Our target is the ribonuclease P protein component from a Chloroflexota bacterium.

Its sequence, whose residues carry no prefix here, is: MLPKRHRLTRSQDFTRARRFGRSSGSTLIALYLLPVRSSDIRIGFSVSKKIGKATIRNRVKRRMREAVRCHLPKLKPGQDLVFIARPAAAQASYGDLAEAIAHLLRRRGALVERMERAPNA

The starting antibody Fv, with heavy (H:) and light (L:) chains each numbered sequentially, is: VH: QVQLVQSGGEVKKPGASVKVSCKASGYTFDDHDLSWVRQAPGQGLEWMGWIHPLIGETNYEQKFQGRVTMTTDTSTGTAYMELRSLTSDDTAVYYCARDGLPGPWSDPGESDAVWGQGTTVTVSS VL: DIQLTQSPDSLAVSLGERATINCKSSQSLYHSNIGKNALAWYQQKPGQPPKLLIYWASTRASGVPDRFSGSGSGTDFTLTISSLQAEDVAVYYCQQEGGDLYTFGGGTKVDIK

A model of the two together, with the target as the first chain:
């Protein structure tokens, strides 16, 4: 469960992220990342209507939400993130979903980088 | 390279329906909105609506609500626009287009707008 | 509903002269969370689909000559062709994505005087 301040819920915000955001994808999940001017981090989850019944869609959505939660402390401020599960996600393990999400976040530069310190000579 | 190839021209009688196809290639079809735009002879461009293939969401211009249905077949990468209850006012060239306005963080070449060649629909008695 | 009004409807300009086309929106096209105006300019020649020239009001699309420029914000936008060439004879359209509908202006026909 994400904190309320990090939930992206309005339809127009999902549309904006899909339309104007940078897209990245795997066989399981599409990610749309939209840099925004505020310092907010907002995250939305959607599933393809082709996945199946509401119970399956809700389970996949819950698993994606849980997989993203562990990255919250490292997410860069000032971005809207929308994750959309593809039909293949219905049969994927939690581990496969979590790995896909970590990969997509890294590929899109959504995580703060560790500052590299110069070693003392 | 990104391409949108549309079905051939059609002649229809008033009251009929038309279904225009748009075959996409060269990009991940499911991840991008696809718009339909028409142009009557000697007239301007008229936006009709868009569909997002992955989530199945559509958004239609008010004048087409109830008469238009936009669908996709993701196994073939093909979009369809069906317009029902045709009148002579529906005589036009119909275009499909991917993203008319590129994202603000994309390089110009990476998110160029792509348009189909157009499909002429003539409605006459 | 956001409506776009283009002016003039037609324009005749001598070769090498400046052509100016205006587009006025009934509502602001500014996306404050992005910091940009969702307006595009298209060029269309007879028998061809539209070609994107300018997006986000002022960003030139790939391969578009420097003589094309866009300006404006909020509700008032301008396409300028600084030195008209013969190949610029076309109809020009603005398009907005400020709301959920992606409407076009009525078009401006540009001819050589």
């Amino acid at each position: 469960m994400l904190p309320k301040r990090h939930r992206l819920t309005r339809s127009q915000d999902f549309t904006r992220a899909r339309r104007f955001g940078r897209s990245s994808g795997s066989t399981l999940i599409a990610l749309y990342l939209l840099p925004v001017r505020s310092s907010d981090i907002r995250i939305g989850f959607s599933v393809s209507k082709k996945i199946g019944k509401a119970t399956i869609r809700n389970r996949v959505k819950r698993r994606m939400r849980e997989a993203v939660r562990c990255h919250l402390p490292k997410l860069k401020p000032g971005q809207d993130l929308v994750f959309i599960a593809r039909p293949a996600a219905a049969q994927a393990s939690y581990g496969d979903l979590a790995e896909a999400i970590a990969h997509l976040l890294r590929r899109r530069g959504a995580l703060v980088e560790r500052m590299e310190r110069a070693p003392n000579a | 390279q990104v391409q949108l190839v549309q079905s051939g021209g059609e002649v229809k009688k008033p009251g009929a329906s038309v279904k225009v196809s748009c075959k996409a290639s060269g990009y991940t079809f499911d991840d991008h909105d696809l718009s339909w735009v028409r142009q009557a002879p000697g007239q301007g461009l008229e936006w009709m609506g868009w569909i997002h293939p992955l989530i199945g969401e559509t958004n239609y211009e008010q004048k087409f609500q109830g008469r238009v249905t936009m669908t996709t077949d993701t196994s073939t990468g093909t979009a369809y626009m069906e317009l029902r209850s045709l009148t002579s006012d529906d005589t036009a060239v119909y275009y499909c287009a991917r993203d008319g306005l590129p994202g603000p963080w994309s390089d110009p070449g990476e998110s160029d707008a792509v348009w189909g060649q157009g499909t002429t629909v003539t409605v006459s008695s | 509903d956001i409506q776009l009004t283009q002016s003039p409807d037609s324009l005749a300009v001598s070769l090498g002269e400046r052509a100016t086309i205006n587009c006025k929106s009934s509502q602001s096209l500014y996306h404050s969370n992005i910091g940009k105006n969702a307006l595009a300019w298209y060029q269309q020649k007879p028998g061809q689909p539209p070609k994107l020239l300018i997006y986000w009001a002022s960003t030139r699309a790939s391969g578009v000559p420097d003589r094309f420029s866009g300006s404006g914000s909020g509700t008032d936008f301008t396409l300028t062709i600084s030195s008209l060439q013969a190949e610029d004879v076309a109809v020009y359209y603005c398009q907005q994505e400020g709301g959920d509908l992606y409407t076009f202006g009525g078009g401006t026909k540009v001819d050589i005087k």

Every structure and binding change here is computed, not measured.

We begin with H:L54S, H:L101E, L:W56F and L:Y102G, which probably make a far worse binder. The model cannot place the variant reliably. In the parent, H:L54 rests against I84 and R86, H:L101 and L:W56 against F20, and L:Y102 against R19. Shrinking or charging so many contact residues may be too much, though we cannot blame any one.

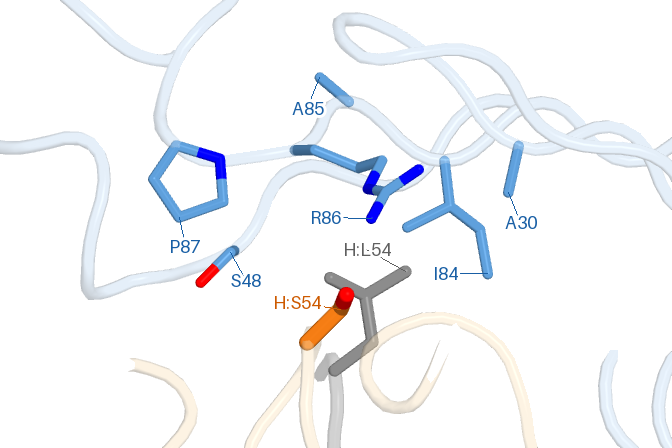
H:L54S near S48, I84 and R86, with the old side chain gray, the new one orange and target residues blue. The close-ups each come from a single predicted structure, whose polar contacts are dashed; only those that persist from model to model count as bonds in the text.

Next, H:D107S with L:G99T seems to help predicted binding. Neither position, in the heavy and light CDR3 loops, holds a steady target contact before or after, and contacts with R22 and F20 disappear elsewhere. The interface offers no explanation for the gain. This variant becomes the parent.

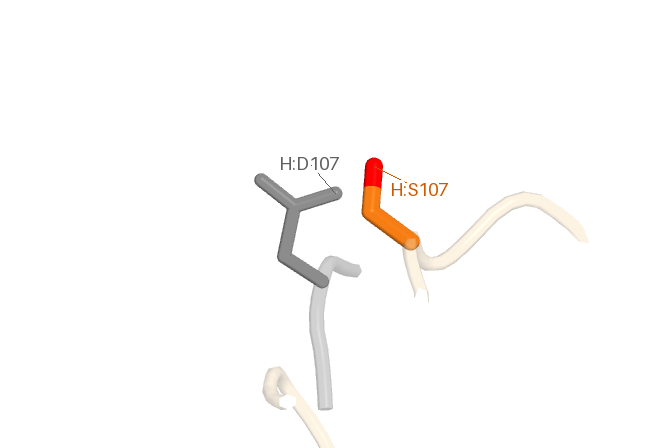
H:D107S, with no target residue close enough to draw.

As far as predicted binding goes, H:L101K is strongly detrimental. The CDR-H3 leucine lies against F20, whereas lysine leaves that ring, hydrogen-bonds to the R18 backbone and meets Y32. Those contacts apparently cannot replace a hydrophobic partner for F20, and a positive charge near R18 and R19 may add to the cost.

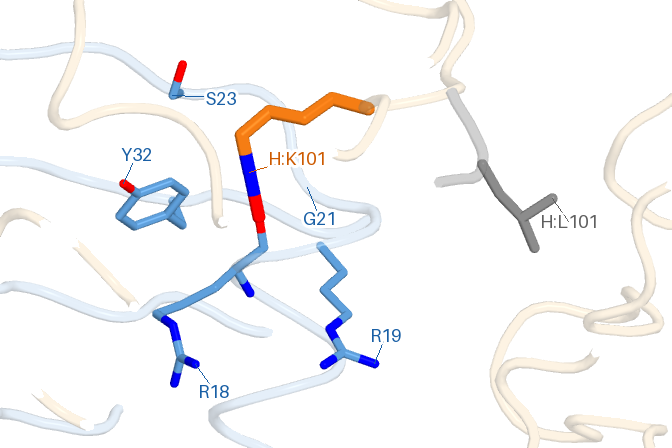
H:L101K near R18, R19 and Y32, with the old binder overlaid on the new pose.

With H:D31A, modelled binding holds steady. This CDR-H1 position keeps its backbone hydrogen bond to Y32 but loses its salt bridge to R86. Neighboring H:D30 takes over that bridge, which probably covers the loss. We keep the parent.

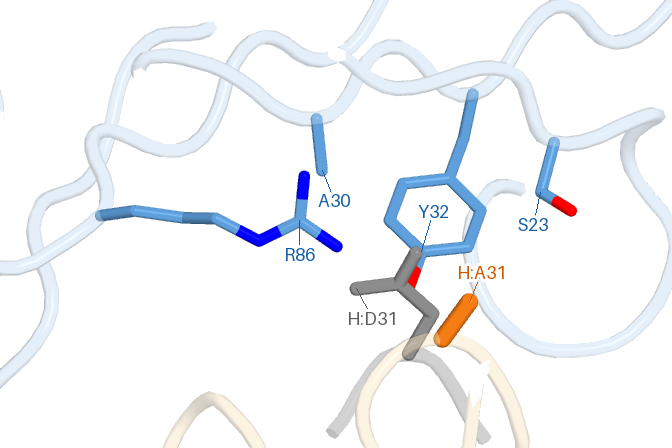
H:D31A near Y32 and R86.

The variant carrying H:D33N, H:L101Q, L:I34A and L:Y102R is predicted to associate far less readily than the parent. No dependable pose emerges. In the parent, H:D33 pairs with R19, L:Y102 leans on it, and H:L101 and L:I34 cover F20. Removing an acid and adding an arginine beside R19, while stripping hydrophobic cover from F20, plausibly undermines both sites.

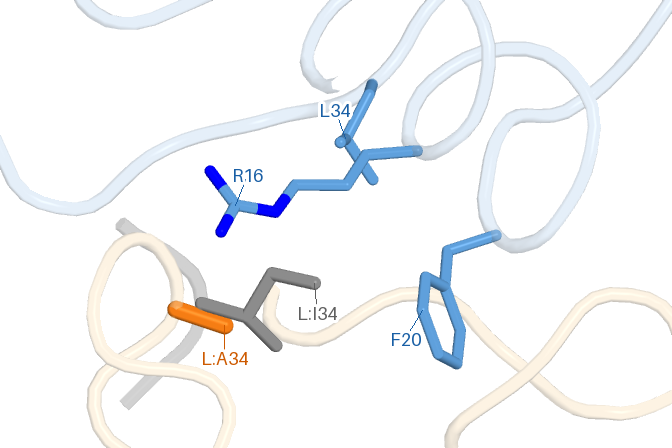
L:I34A near R16, F20 and L34.

After H:D30E and H:E57A, predicted binding is reduced. The longer acid at H:30 turns a glancing contact with R86 into a salt bridge, while alanine in CDR-H2 gives up the bridge to R18. The trade may be poor because R86 already has H:D31, but the changes are not tested separately. The parent stays.

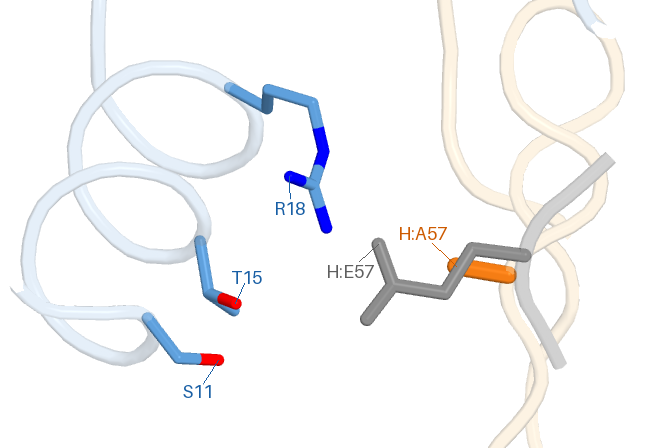
H:E57A near T15 and R18.

Now we take H:D30V, H:D33G, L:W56I and L:Y102G, probably a far worse binder. H:V30 gains a backbone hydrogen bond to S23, but the glycines leave R19 without that salt bridge and tyrosine ring, and isoleucine fails to hold F20 as tryptophan does. The pose shifts, and H:D31 loses Y32 and R86. Again, weakening the grip around R19 and F20 looks costly.

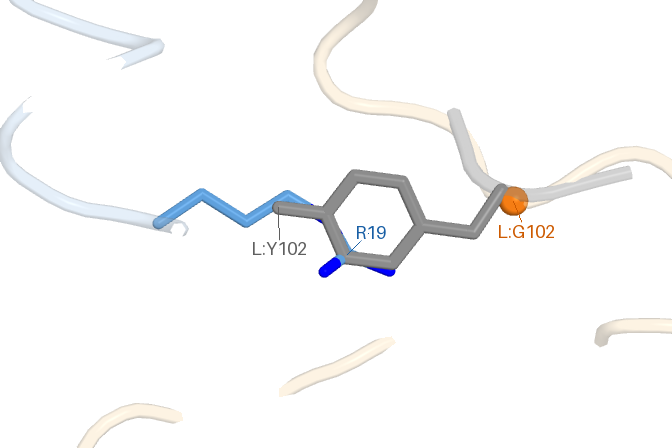
L:Y102G near R19, with the old binder overlaid on the new pose.

Combining H:D33N with H:I55Y seems to hurt predicted binding badly, leaving no trustworthy pose. Asparagine lacks the charge that pairs with R19, and tyrosine may be too bulky where the CDR-H2 isoleucine fits against R18 and I84. Every variant lacking H:D33 fares poorly, though each carries other changes too.

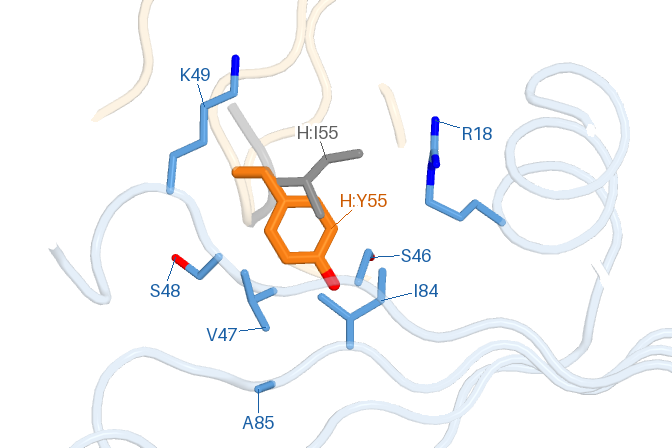
H:I55Y near R18 and I84, with the variant overlaid on the earlier pose.

For modelled binding, L:G35N is detrimental. In CDR-L1, glycine only grazes R37, and asparagine settles against it. Elsewhere, H:D33 gains a bridge to R18 and L:Y102 a hydrogen bond to R19, while L:E97 loses F20. These contacts do not clearly explain the drop; perhaps the loop needs glycine's backbone freedom.

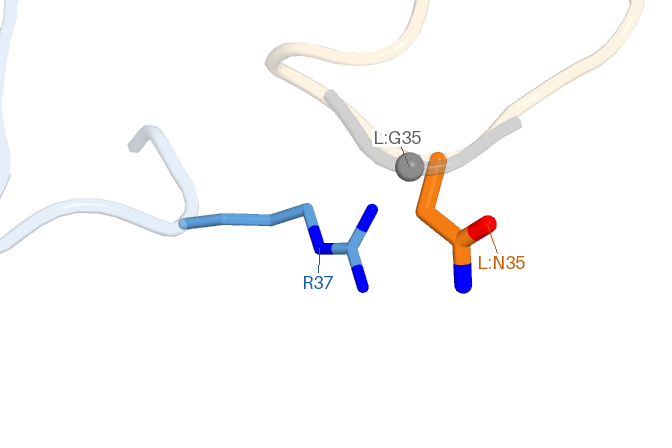
L:G35N beside R37.

With H:G100Y and L:G35Y, predicted binding weakens sharply. The parent's glycines just brush R19 and R37, respectively, and the variant has no reliable placement. Two large rings could crowd the interface or reshape the loops, but we cannot separate their effects.

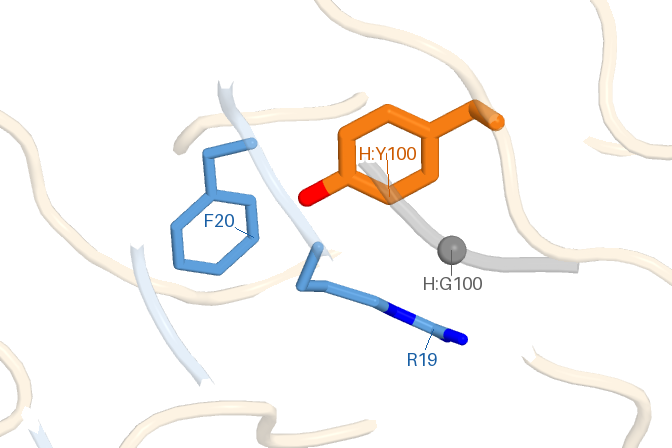
H:G100Y near R19 and F20, with the variant overlaid on the earlier pose.

The L:E97Q variant is expected to associate about as readily as the parent. Glutamine in CDR-L3 keeps the F20 contact and loses the salt bridge to R19, which gains a hydrogen bond from L:Y102. With other acids already serving R19, this charge appears dispensable. We stay with the parent.

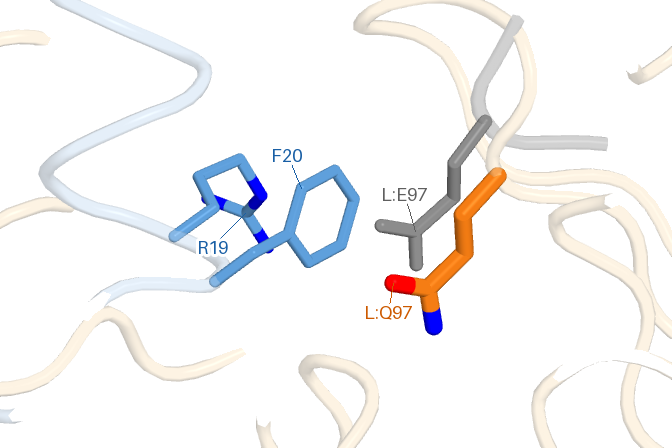
L:E97Q near R19 and F20.

After H:H52F, computed binding is improved. The CDR-H2 histidine touches R18 and hydrogen-bonds to Y32. Phenylalanine gives up that bond but nestles against R18, Y32 and I84, taking over contacts that H:I55 loses, while H:D33 gains a bridge to R18. A larger nonpolar ring probably suits this patch of aromatic and aliphatic surface. We carry it forward.

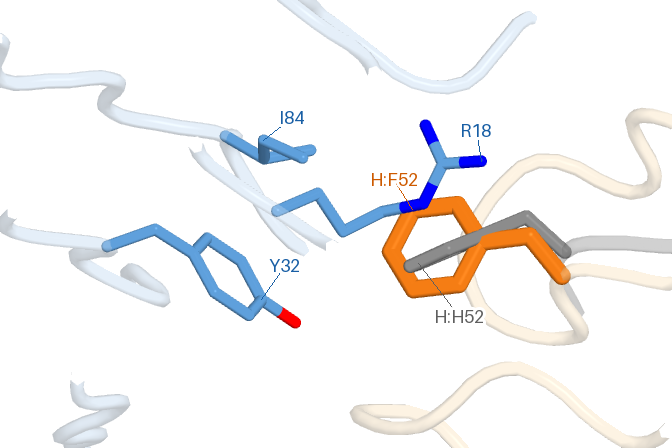
H:H52F among R18, Y32 and I84.

H:H32D together with H:F52G probably gives a far worse binder. Position H:32 only skims S23 either way, but glycine abandons all of the ring's contacts. The binder shifts, H:D31 loses Y32 and R86, and H:L54 slips off I84. The missing ring is the likelier cause, although it is not isolated.

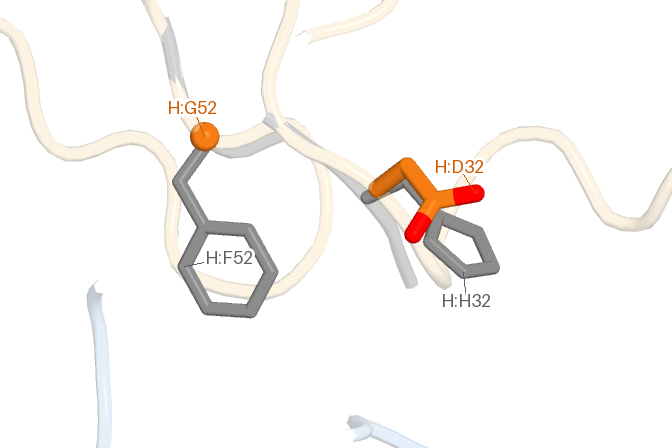
H:F52G and H:H32D, with the old binder overlaid on the new pose and no target residue close enough to draw.

Changing H:G56D, H:G100W, L:E97V and L:D100A together seems to help predicted binding. The pose moves, and H:D56 forms a salt bridge with K49 where glycine had no steady contact. L:V97 trades its R19 bridge and F20 contact for a backbone hydrogen bond to R19. L:A100 loosens from T15, and H:W100 holds no steady contact. Elsewhere, H:W50 reaches T15 and H:I55 meets F14 and I84, while H:D99 loses its R19 bridge. The new charge pair and packing may outweigh the losses, but the credit belongs to the set, which becomes the parent.

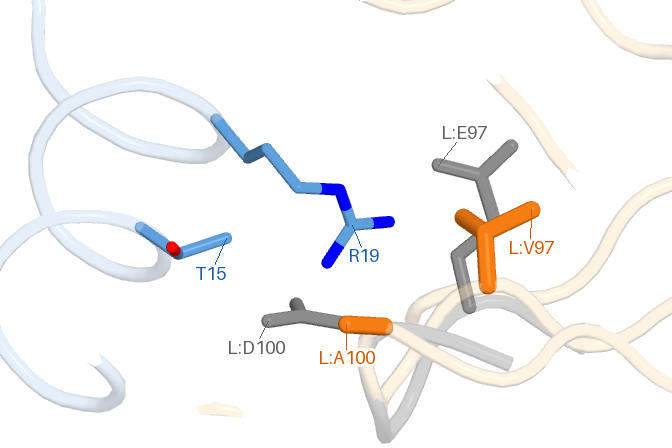
L:E97V and L:D100A near T15 and R19, with the old binder overlaid on the new pose.

As for predicted binding, H:G103F with L:S32N is detrimental. Position H:103 still bonds to S23 through its backbone, and L:32 still only grazes R37. Contacts with Y32 and R22 return, but H:W50 loses T15 and H:I55 loses F14 and I84. Bulk in CDR-H3 may be easing CDR-H2 out of its new seat. We keep the parent.

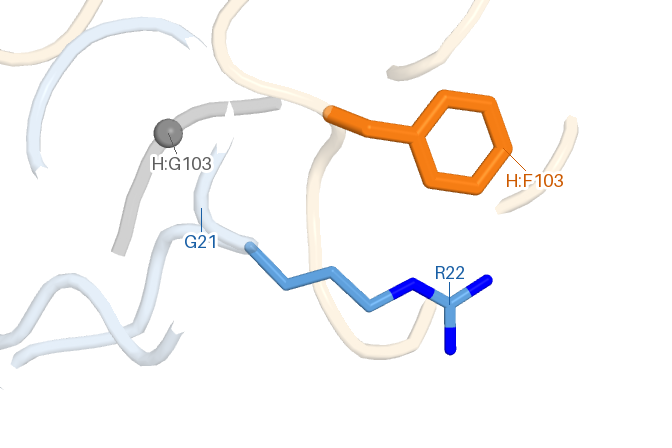
H:G103F near G21 and R22, with the old binder overlaid on the new pose.

With H:L54K and H:P104S, modelled binding weakens. Lysine still touches I84, but loses the backbone hydrogen bond to S48 and brings positive charge close to R86. Serine gives up proline's contacts with S23, S24 and Y32, and neighboring H:W105 leaves G25 and S26. Repulsion and a looser CDR-H3 could both contribute, and neither change is kept.

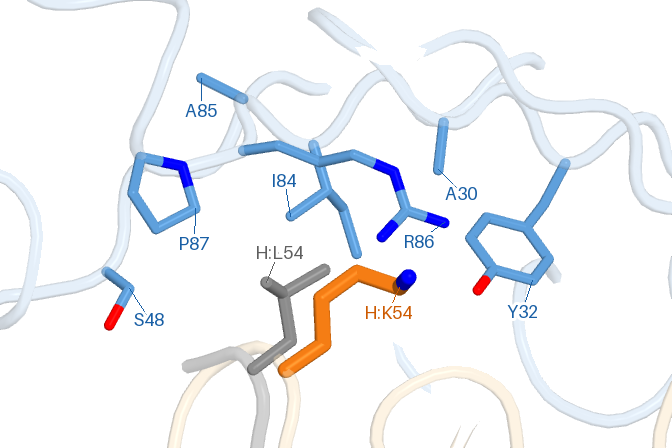
H:L54K near S48, I84 and R86.

The best design therefore carries H:H52F, H:G56D, H:G100W, H:D107S, L:E97V, L:G99T and L:D100A. It is predicted to bind far better than the start, with a confidently modelled interface.

Its sequence is: VH: QVQLVQSGGEVKKPGASVKVSCKASGYTFDDHDLSWVRQAPGQGLEWMGWIFPLIDETNYEQKFQGRVTMTTDTSTGTAYMELRSLTSDDTAVYYCARDWLPGPWSSPGESDAVWGQGTTVTVSS VL: DIQLTQSPDSLAVSLGERATINCKSSQSLYHSNIGKNALAWYQQKPGQPPKLLIYWASTRASGVPDRFSGSGSGTDFTLTISSLQAEDVAVYYCQQVGTALYTFGGGTKVDIK

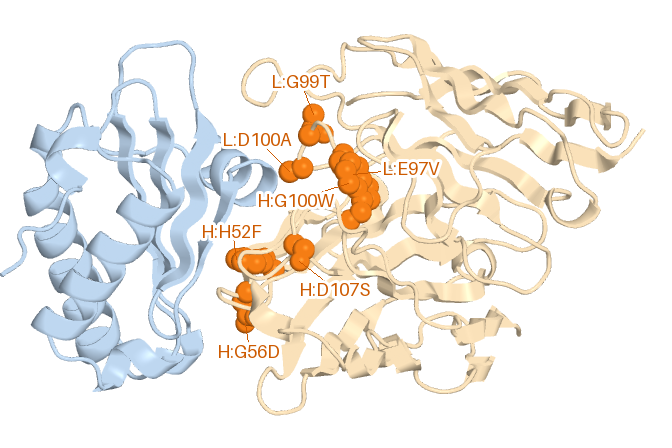
The final complex, with the target pale blue, the binder pale orange and side chains that differ from the start as orange spheres.

So what does this target want? The predictions favor hydrophobic contacts surrounded by well-placed acids. Around F20, they favor nonpolar side chains at H:L101, L:I34 and L:W56, with L:Y102 against neighboring R19. Around I84, they favor an aromatic ring at H:52, the clearest single gain, with aliphatic H:L54 and H:I55. H:P104 supplies a compact surface against S23, S24 and Y32.

For the basic residues, the favored arrangement puts H:D33 and H:E57 at R18, H:D56 at K49, and an acid at H:31 or H:30 beside R86. Not every salt bridge is needed, since L:97 does well without one.

The predictions argue against positive charge at H:54 or H:101, against stripping side chains from the R19 and F20 site, and against replacing glycine at L:35 or, less certainly, H:103. Much of this rests on grouped changes, so these are preferences to test.